Antibody variants against a polymerase beta nucleotidyltransferase domain

The target was a polymerase beta nucleotidyltransferase domain-containing protein from Eubacteriales.

Target sequence: MSEQIYSLDEIFAAVLPLLKKYHAERAILFGSYARQEADAASDIDLLVVGGKDFDLTDVLCIAEELHCALGKPVDVYELREINPQSALYDAILAEGVQIA

Starting antibody Fv: VH: EVQLVESGGGLVQPGGSLRLSCAASGFDILKFEMNWVRQAPGKGLEWVGEIEPLLLGSTTHYAESVKGRFTISRDDSKNSLYLQMNSLKTEDTAVYYCARLNEEYSGFNLPKLSLDPWGQGTTVTVSS VL: DIVMTQTPLSLSVTPGQPASISCKSSQSLLDGNGINYLNWVLQKPGQSPQRLIYEASNRDSGVPDRFSGSGSGTDFTLKISRVEAEDVGVYYCMQDYDLITFGQGTKLEIK

Backbone model:
Amino acid sequence: MSEQIYSLDEIFAAVLPLLKKYHAERAILFGSYARQEADAASDIDLLVVGGKDFDLTDVLCIAEELHCALGKPVDVYELREINPQSALYDAILAEGVQIA
Amino acid sequence: EVQLVESGGGLVQPGGSLRLSCAASGFDILKFEMNWVRQAPGKGLEWVGEIEPLLLGSTTHYAESVKGRFTISRDDSKNSLYLQMNSLKTEDTAVYYCARLNEEYSGFNLPKLSLDPWGQGTTVTVSS
Amino acid sequence: DIVMTQTPLSLSVTPGQPASISCKSSQSLLDGNGINYLNWVLQKPGQSPQRLIYEASNRDSGVPDRFSGSGSGTDFTLKISRVEAEDVGVYYCMQDYDLITFGQGTKLEIK
């Protein structure tokens, strides 16, 4: 398991090829990494905007590929899974950092 | 209950400008895709344009018939949507509606999308 | 742009008789998760448009069960099992798979 605290650029570099592979339109980093408060135990939290051609079950594939590439868990959500009235939506809106 | 109210319509000469407003209540306008749709007298509905949620960068898209002349914007502090119409033509004469692309959550399934609510419309007449 | 084609464009129906409206799209409205991005909108005389059916077959709250939507992909149908006087108006199919487009509308009149 990686004890590394990844930079934003390192995370984006790992994510970009997967957006193409799985036909996703955008990715937004949130949580402790987006707030620049991550420590060695922090998970990476990622929102994917998949669009109509995106298979929602592929969030699991993206999460596993990122876990393998980065050596730590990556929690992956798709925009359609997140209720706009939820605290999670509000947190992403306030702190999210968009890739692409 | 959610509601949209359009205003700002009126009579304007060709080549003129007009700004329409759409005031939202019962929901945060910045969290939803918002759309303008128009209806010329005796004609069908025509999509005019959209603005994406703030989370998606507030990106706008327009029908080809209005691209370059119309601009959609949002004032999040007033919970209001705007349509700035420039270089107006007689073909732009219509009732203009705003509408929200709504998401319905059941807790067990993916959200379902549809245009709801619609405003009551505001009339724009472009005439010499 | 996705072209939506409605047939018929006009329909005159005796009260109590069924009505059927066809809507065809120039490309599939079905996504990878089995969702059809097809809506039916009703505009009654002198009123703003209102949602009738979303995702091809789901009735909006307060819509009578005599209205039913069906179809998938490129071919969709709205049926009214027994037309009533209050059903007069113009029916539009609408896609929101990509940038929103509407069919031409079907005017329903009472004969």

Every structure and every effect on binding here was a computer prediction, not a measurement.

Round 1 paired L to V at VH position 55 with N to Y at VL position 33, numbering sequentially along each chain. Relative to the template, meaning the best design so far, predicted binding deteriorated sharply. VH L55 had nestled against target I28, Y89, I92 and L93, while VL N33 had hydrogen-bonded to the backbone of target F54 and L56. The variant could not be placed reliably on the target, leaving the cause open.

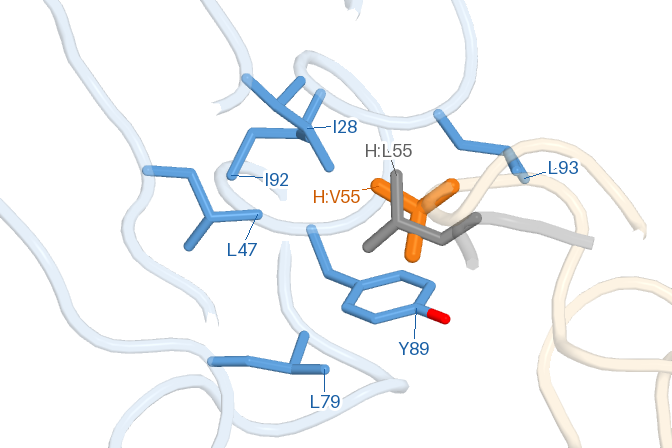
L to V at VH position 55, with the old side chain gray, the new one orange, and target I28, Y89, I92 and L93 among the residues in blue. Throughout, dashed lines are the polar contacts of just the one model drawn; the text follows the consensus of the predictions, so the two can differ.

In round 2, L to I at VH position 110 with D to Y at VL position 31 was predicted to hinder binding. VH position 110 lost touch with target L56, and VL position 31 traded a salt bridge with target R80 for a hydrogen bond to the backbone of target K52. The VL N33 hydrogen bonds and a salt bridge from VH E52 to target R26 also disappeared, so the losses probably outweighed the gain.

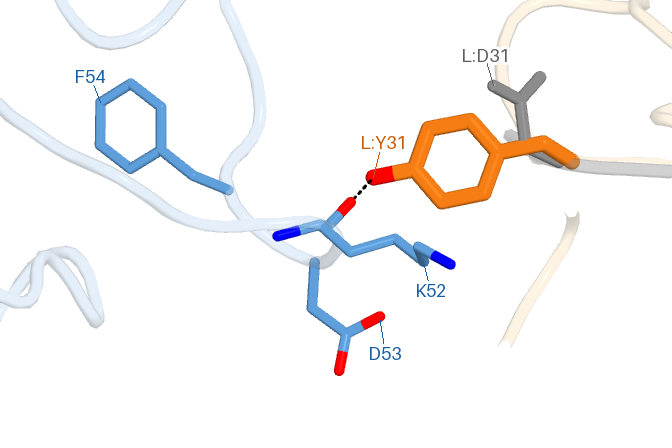
D to Y at VL position 31 near target K52, D53 and F54, with the old binder laid onto the new pose.

Modelled affinity after round 3, P to E at VH position 111 and Y to N at VL position 37, stood far below the template's. The proline had rested against target R80 and the tyrosine against target K52. No dependable complex emerged, but losing those rings may have cost both loop rigidity and packing surface.

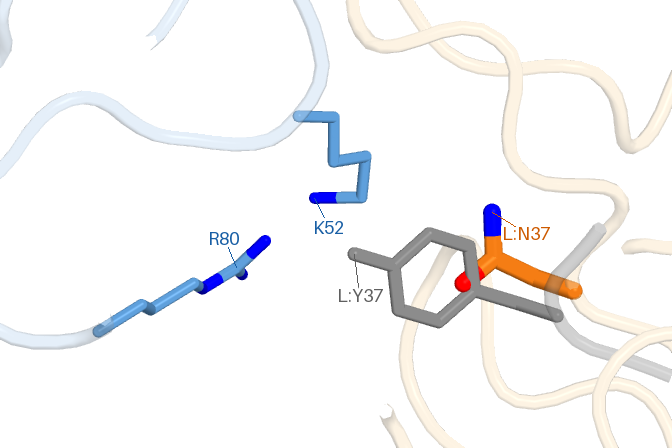
Y to N at VL position 37, with target K52 and R80.

Round 4 brought T to P at VH position 59 and Y to E at VL position 97; predicted binding stayed about the same. The threonine had only grazed target R26. VL E97 stopped packing against target K52 and sat near the like charge of target D53, but kept the hydrogen bond from its own backbone to K52, which may explain the tolerance. The VH E52 salt bridge vanished again, suggesting it was dispensable.

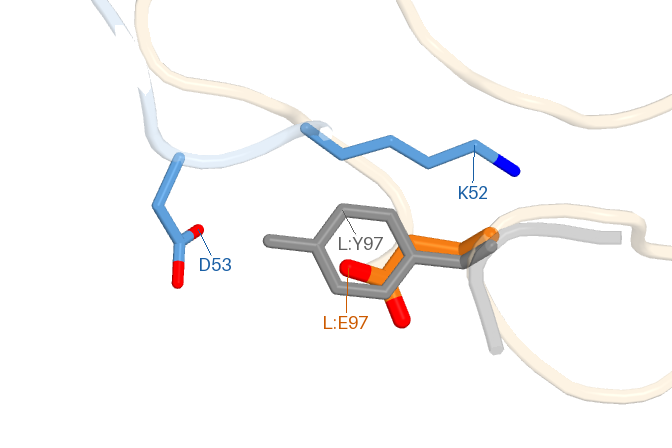
Y to E at VL position 97, with target K52 and D53.

For this binder, round 5's K to Y at VH position 31 and L to R at VH position 55 were predicted to hinder binding severely. VH K31 had touched target P84 and Y89, hydrogen-bonded to the P84 backbone and formed a salt bridge with target D90. No trustworthy pose remained. Plausibly, the pair removed a useful charge and pushed another into a hydrophobic patch.

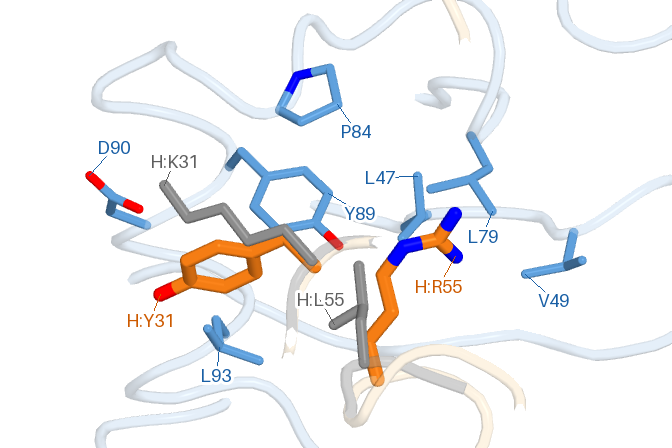
K to Y at VH position 31 and L to R at VH position 55, laid onto the template's pose near target P84, Y89, D90 and L93.

Computed affinity after round 6, D to R at VL position 96, stood roughly level with the template's. The aspartate had barely reached target K52 and the arginine found no lasting partner, so this charge reversal probably lay too far out to matter.

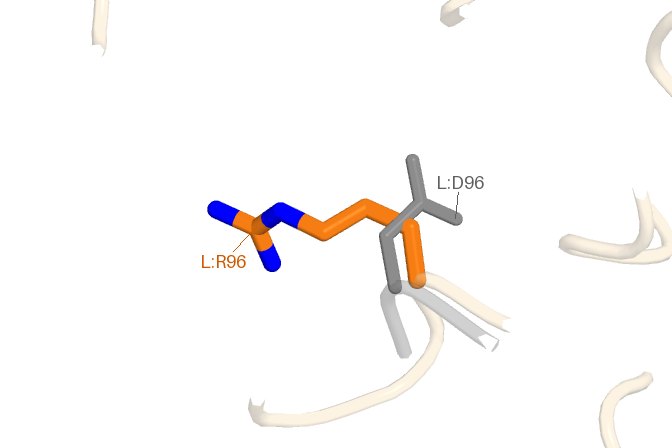
D to R at VL position 96, with no target residue close enough to draw.

Round 7 combined F to Y at VH position 32 with F to G at VH position 108; predicted binding improved, and this variant became the template. Either ring at VH position 32 lay against target P84, and neither residue at VH position 108 held a steady target contact. The contacts did not explain the gain.

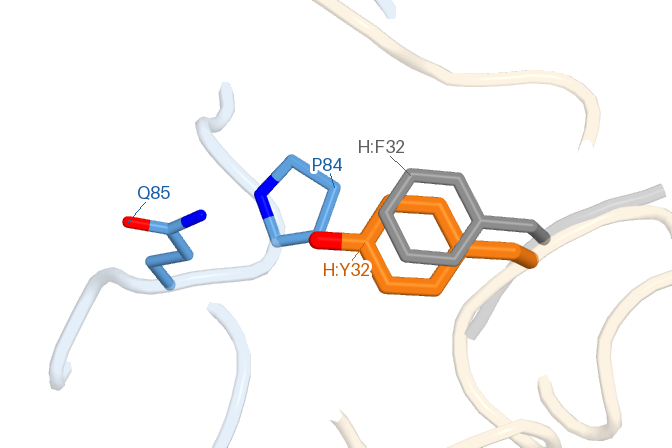
F to Y at VH position 32, with target P84 and Q85.

In round 8, L to I at VH position 55 was predicted to be about neutral, and leucine stayed. Isoleucine kept target Y89 and I92 while exchanging I28 and L93 for L79. An aliphatic side chain of the same size apparently covered the patch comparably well.

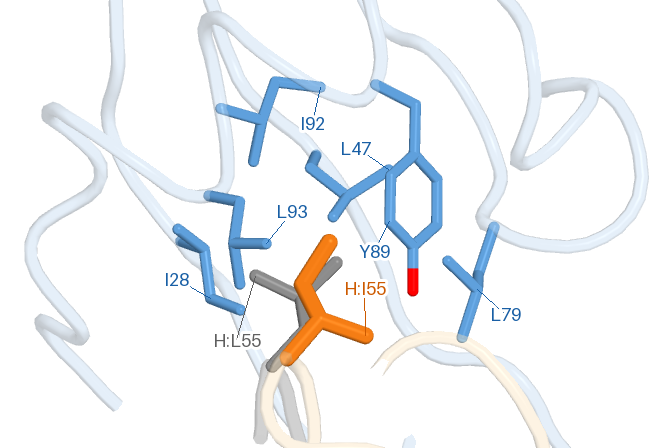
L to I at VH position 55, among target I28, L79, Y89, I92 and L93.

Expected affinity after round 9, Y to T at VH position 105 and Y to W at VL position 37, stood about level with the template's, and neither was kept. VH Y105 had hydrogen-bonded to the backbone of target R80 and I82 and lain along I82, N83 and P84, whereas threonine merely brushed N83. VL W37 preserved the packing against target K52, and the VL D96 backbone gained a hydrogen bond to that lysine, perhaps compensating.

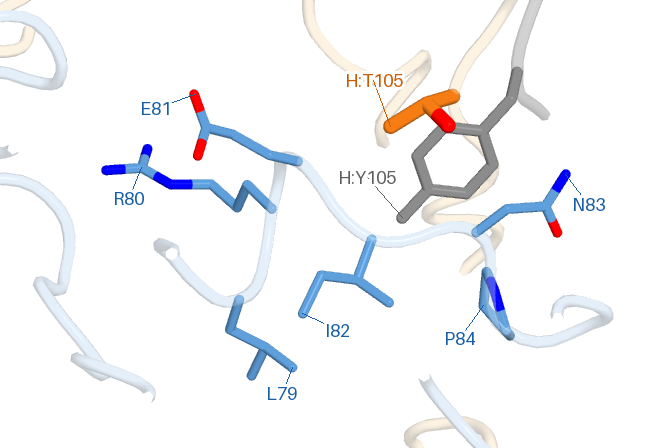
Y to T at VH position 105, beside target L79 through P84.

Round 10 introduced L to F at VH position 56 and N to G at VL position 33; relative to the template, modelled binding deteriorated. The phenylalanine kept target V49 and L79 and reached R80, but lost the leucine's packing and backbone hydrogen bond with target R26. The glycine gave up the asparagine's hold on target F54 and L56. Either loss could have been responsible.

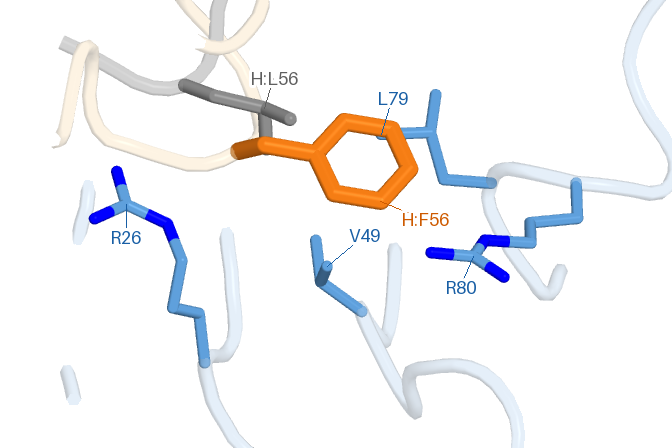
L to F at VH position 56, with target R26, V49, L79 and R80.

In round 11, L to W at VH position 55 was predicted to hinder binding greatly. This replacement alone left the antibody without a convincing placement. Tryptophan was probably too bulky for the space among target I28, Y89, I92 and L93 that leucine had occupied.

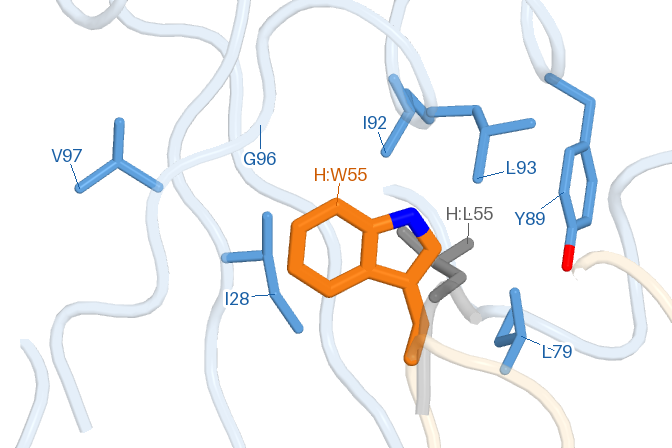
L to W at VH position 55, among target I28, L79, Y89, I92 and L93.

Predicted affinity after round 12, G to D at VH position 57 and S to G at VH position 114, stood above the template's, and both were carried forward. Where VH G57 had hardly met target R26, aspartate formed a salt bridge, although VH L56 lost its backbone hydrogen bond there. VH Y105 shifted from target I82 toward target L56 and R80. VH position 114 made no consistent contact either way, so the salt bridge was the likelier cause, though it was never tested alone.

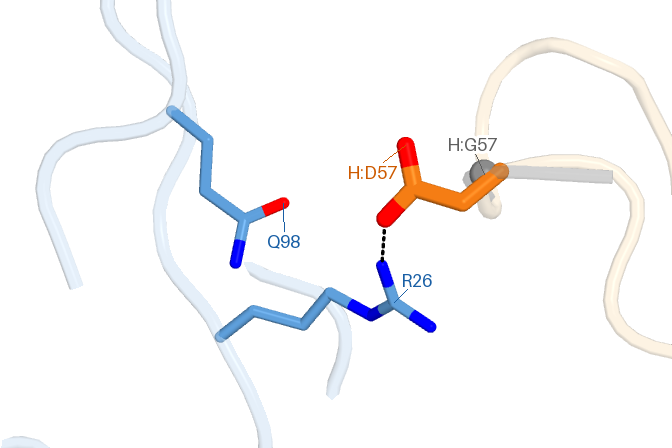
G to D at VH position 57, with target R26 and Q98.

Round 13 joined Y to F at VH position 32 with L to W at VH position 56; computed binding deteriorated steeply. VH F32 slipped off target P84, and VH W56 leaned against target R80 instead of R26. The VH D57 salt bridge and the VL N33 hydrogen bonds broke, while VH L30 and K31 picked up target L93. Such scattered changes suggested that the whole antibody had shifted.

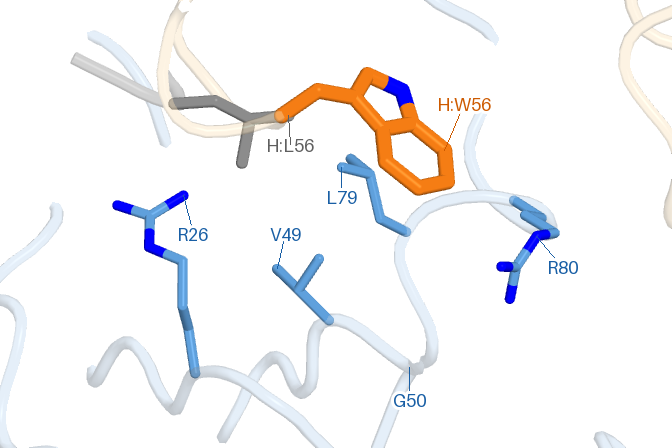
L to W at VH position 56, with target R26, V49, L79 and R80.

For this binder, round 14's L to D at VH position 56 was expected to hinder binding. The aspartate formed a salt bridge with target R26, but VH D57 lost its own. The new residue also let go of target V49 and sat near the negative charge of target E25. It apparently sacrificed hydrophobic packing just to take over its neighbor's partner.

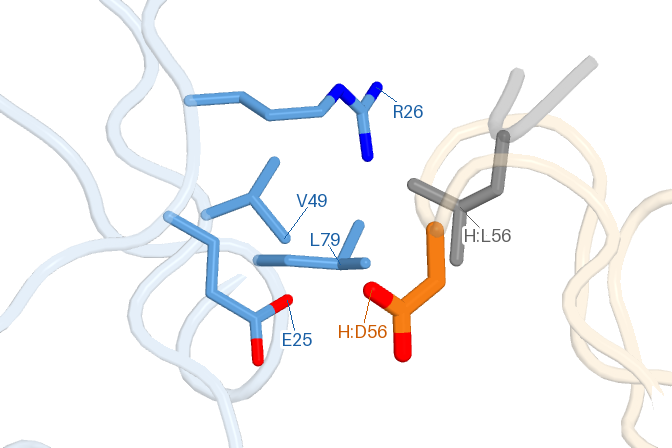
L to D at VH position 56, with target E25, R26, V49 and L79.

Modelled affinity after round 15, G to A at VL position 32, stood above the template's, and the alanine was kept. Glycine had only skimmed target K52, whereas alanine made a backbone-to-backbone hydrogen bond with it and rested against target D53. VH L56 also regained its hydrogen bond to target R26. The added methyl group may have steadied the loop while supplying a little packing.

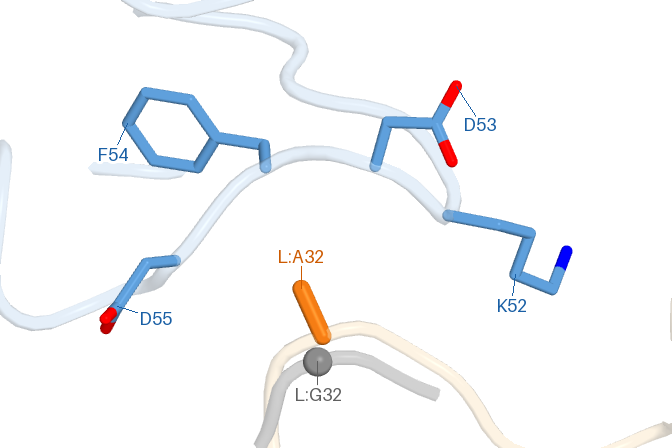
G to A at VL position 32, beside target K52 through D55.

Round 16 tested T to L at VH position 59 and E to D at VH position 103; predicted binding persisted essentially unchanged, as did the template. Both stayed at the fringe, the leucine near target R26 and the aspartate near target K52 and R80, which probably limited their influence.

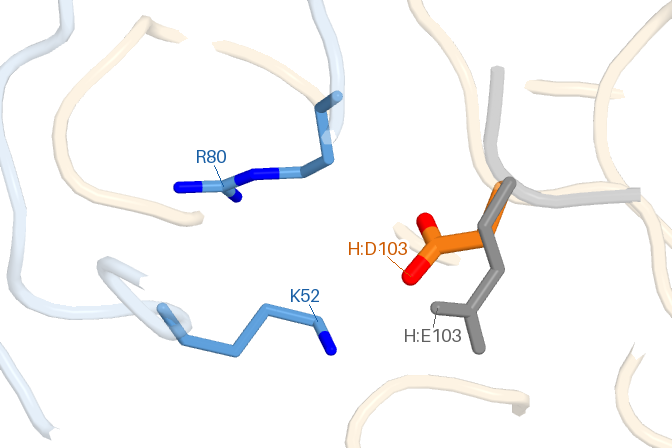
E to D at VH position 103, with target K52 and R80.

In round 17, Y to F at VH position 32 was computed to be about neutral, and tyrosine stayed. Both rings lay against target P84, so the hydroxyl seemed unimportant. Although the template had changed in between, this pointed toward VH G108 for the gain in round 7 and VH W56 for the loss in round 13.

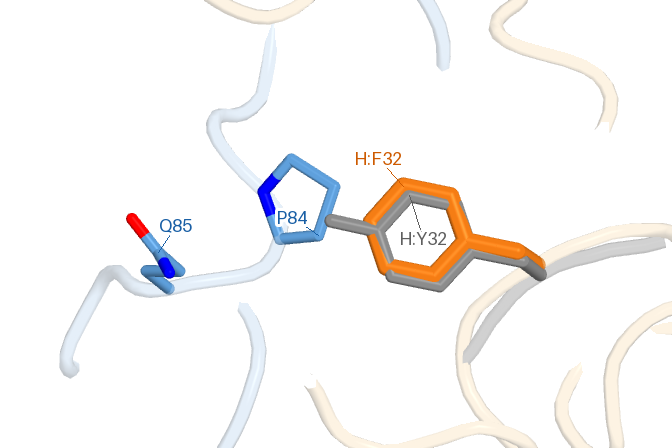
Y to F at VH position 32, with target P84 and Q85.

The best design was that of round 15, carrying VH Y32, D57, G108 and G114 and VL A32. It was predicted to bind far better than the start, through a confidently modelled interface.

Its sequence: VH: EVQLVESGGGLVQPGGSLRLSCAASGFDILKYEMNWVRQAPGKGLEWVGEIEPLLLDSTTHYAESVKGRFTISRDDSKNSLYLQMNSLKTEDTAVYYCARLNEEYSGGNLPKLGLDPWGQGTTVTVSS VL: DIVMTQTPLSLSVTPGQPASISCKSSQSLLDANGINYLNWVLQKPGQSPQRLIYEASNRDSGVPDRFSGSGSGTDFTLKISRVEAEDVGVYYCMQDYDLITFGQGTKLEIK

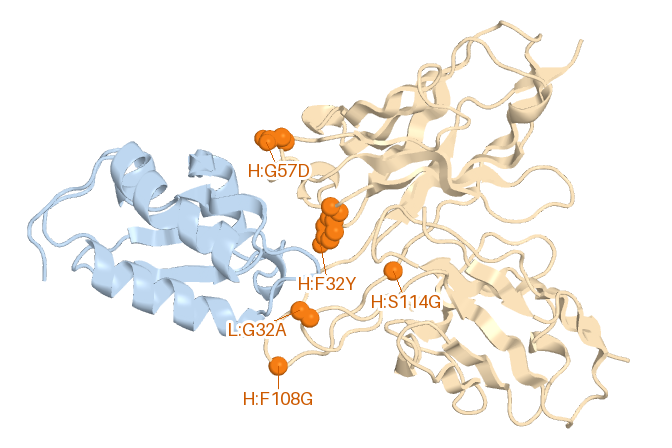
The whole final complex, with the target pale blue, the binder pale orange and side chains that differ from the start as orange spheres.

Overall, the predictions favored medium-sized aliphatic side chains on the target's hydrophobic patch: leucine or isoleucine at VH position 55 against target Y89 and I92, and leucine at VH position 56 against target V49 and L79. Around these, the favored design matched charges, pairing VH D57 with target R26, VH K31 with target D90 and VL D31 with target R80. It met the target's K52 to L56 stretch with a small VL A32, a hydrogen-bonding VL N33 and an aromatic ring at VL position 37, and covered target P84 with a ring at VH position 32. The charged positions and VL positions 33 and 37 changed only in paired replacements, so their individual worth remained less certain.

The predictions disfavored tryptophan at VH position 55, aspartate at VH position 56, and probably bulky rings or charges at either. Variants that lost the VL N33 hydrogen bonds also fared poorly, while replacements at the fringe, such as VH positions 59 and 103 and VL position 96, made little difference.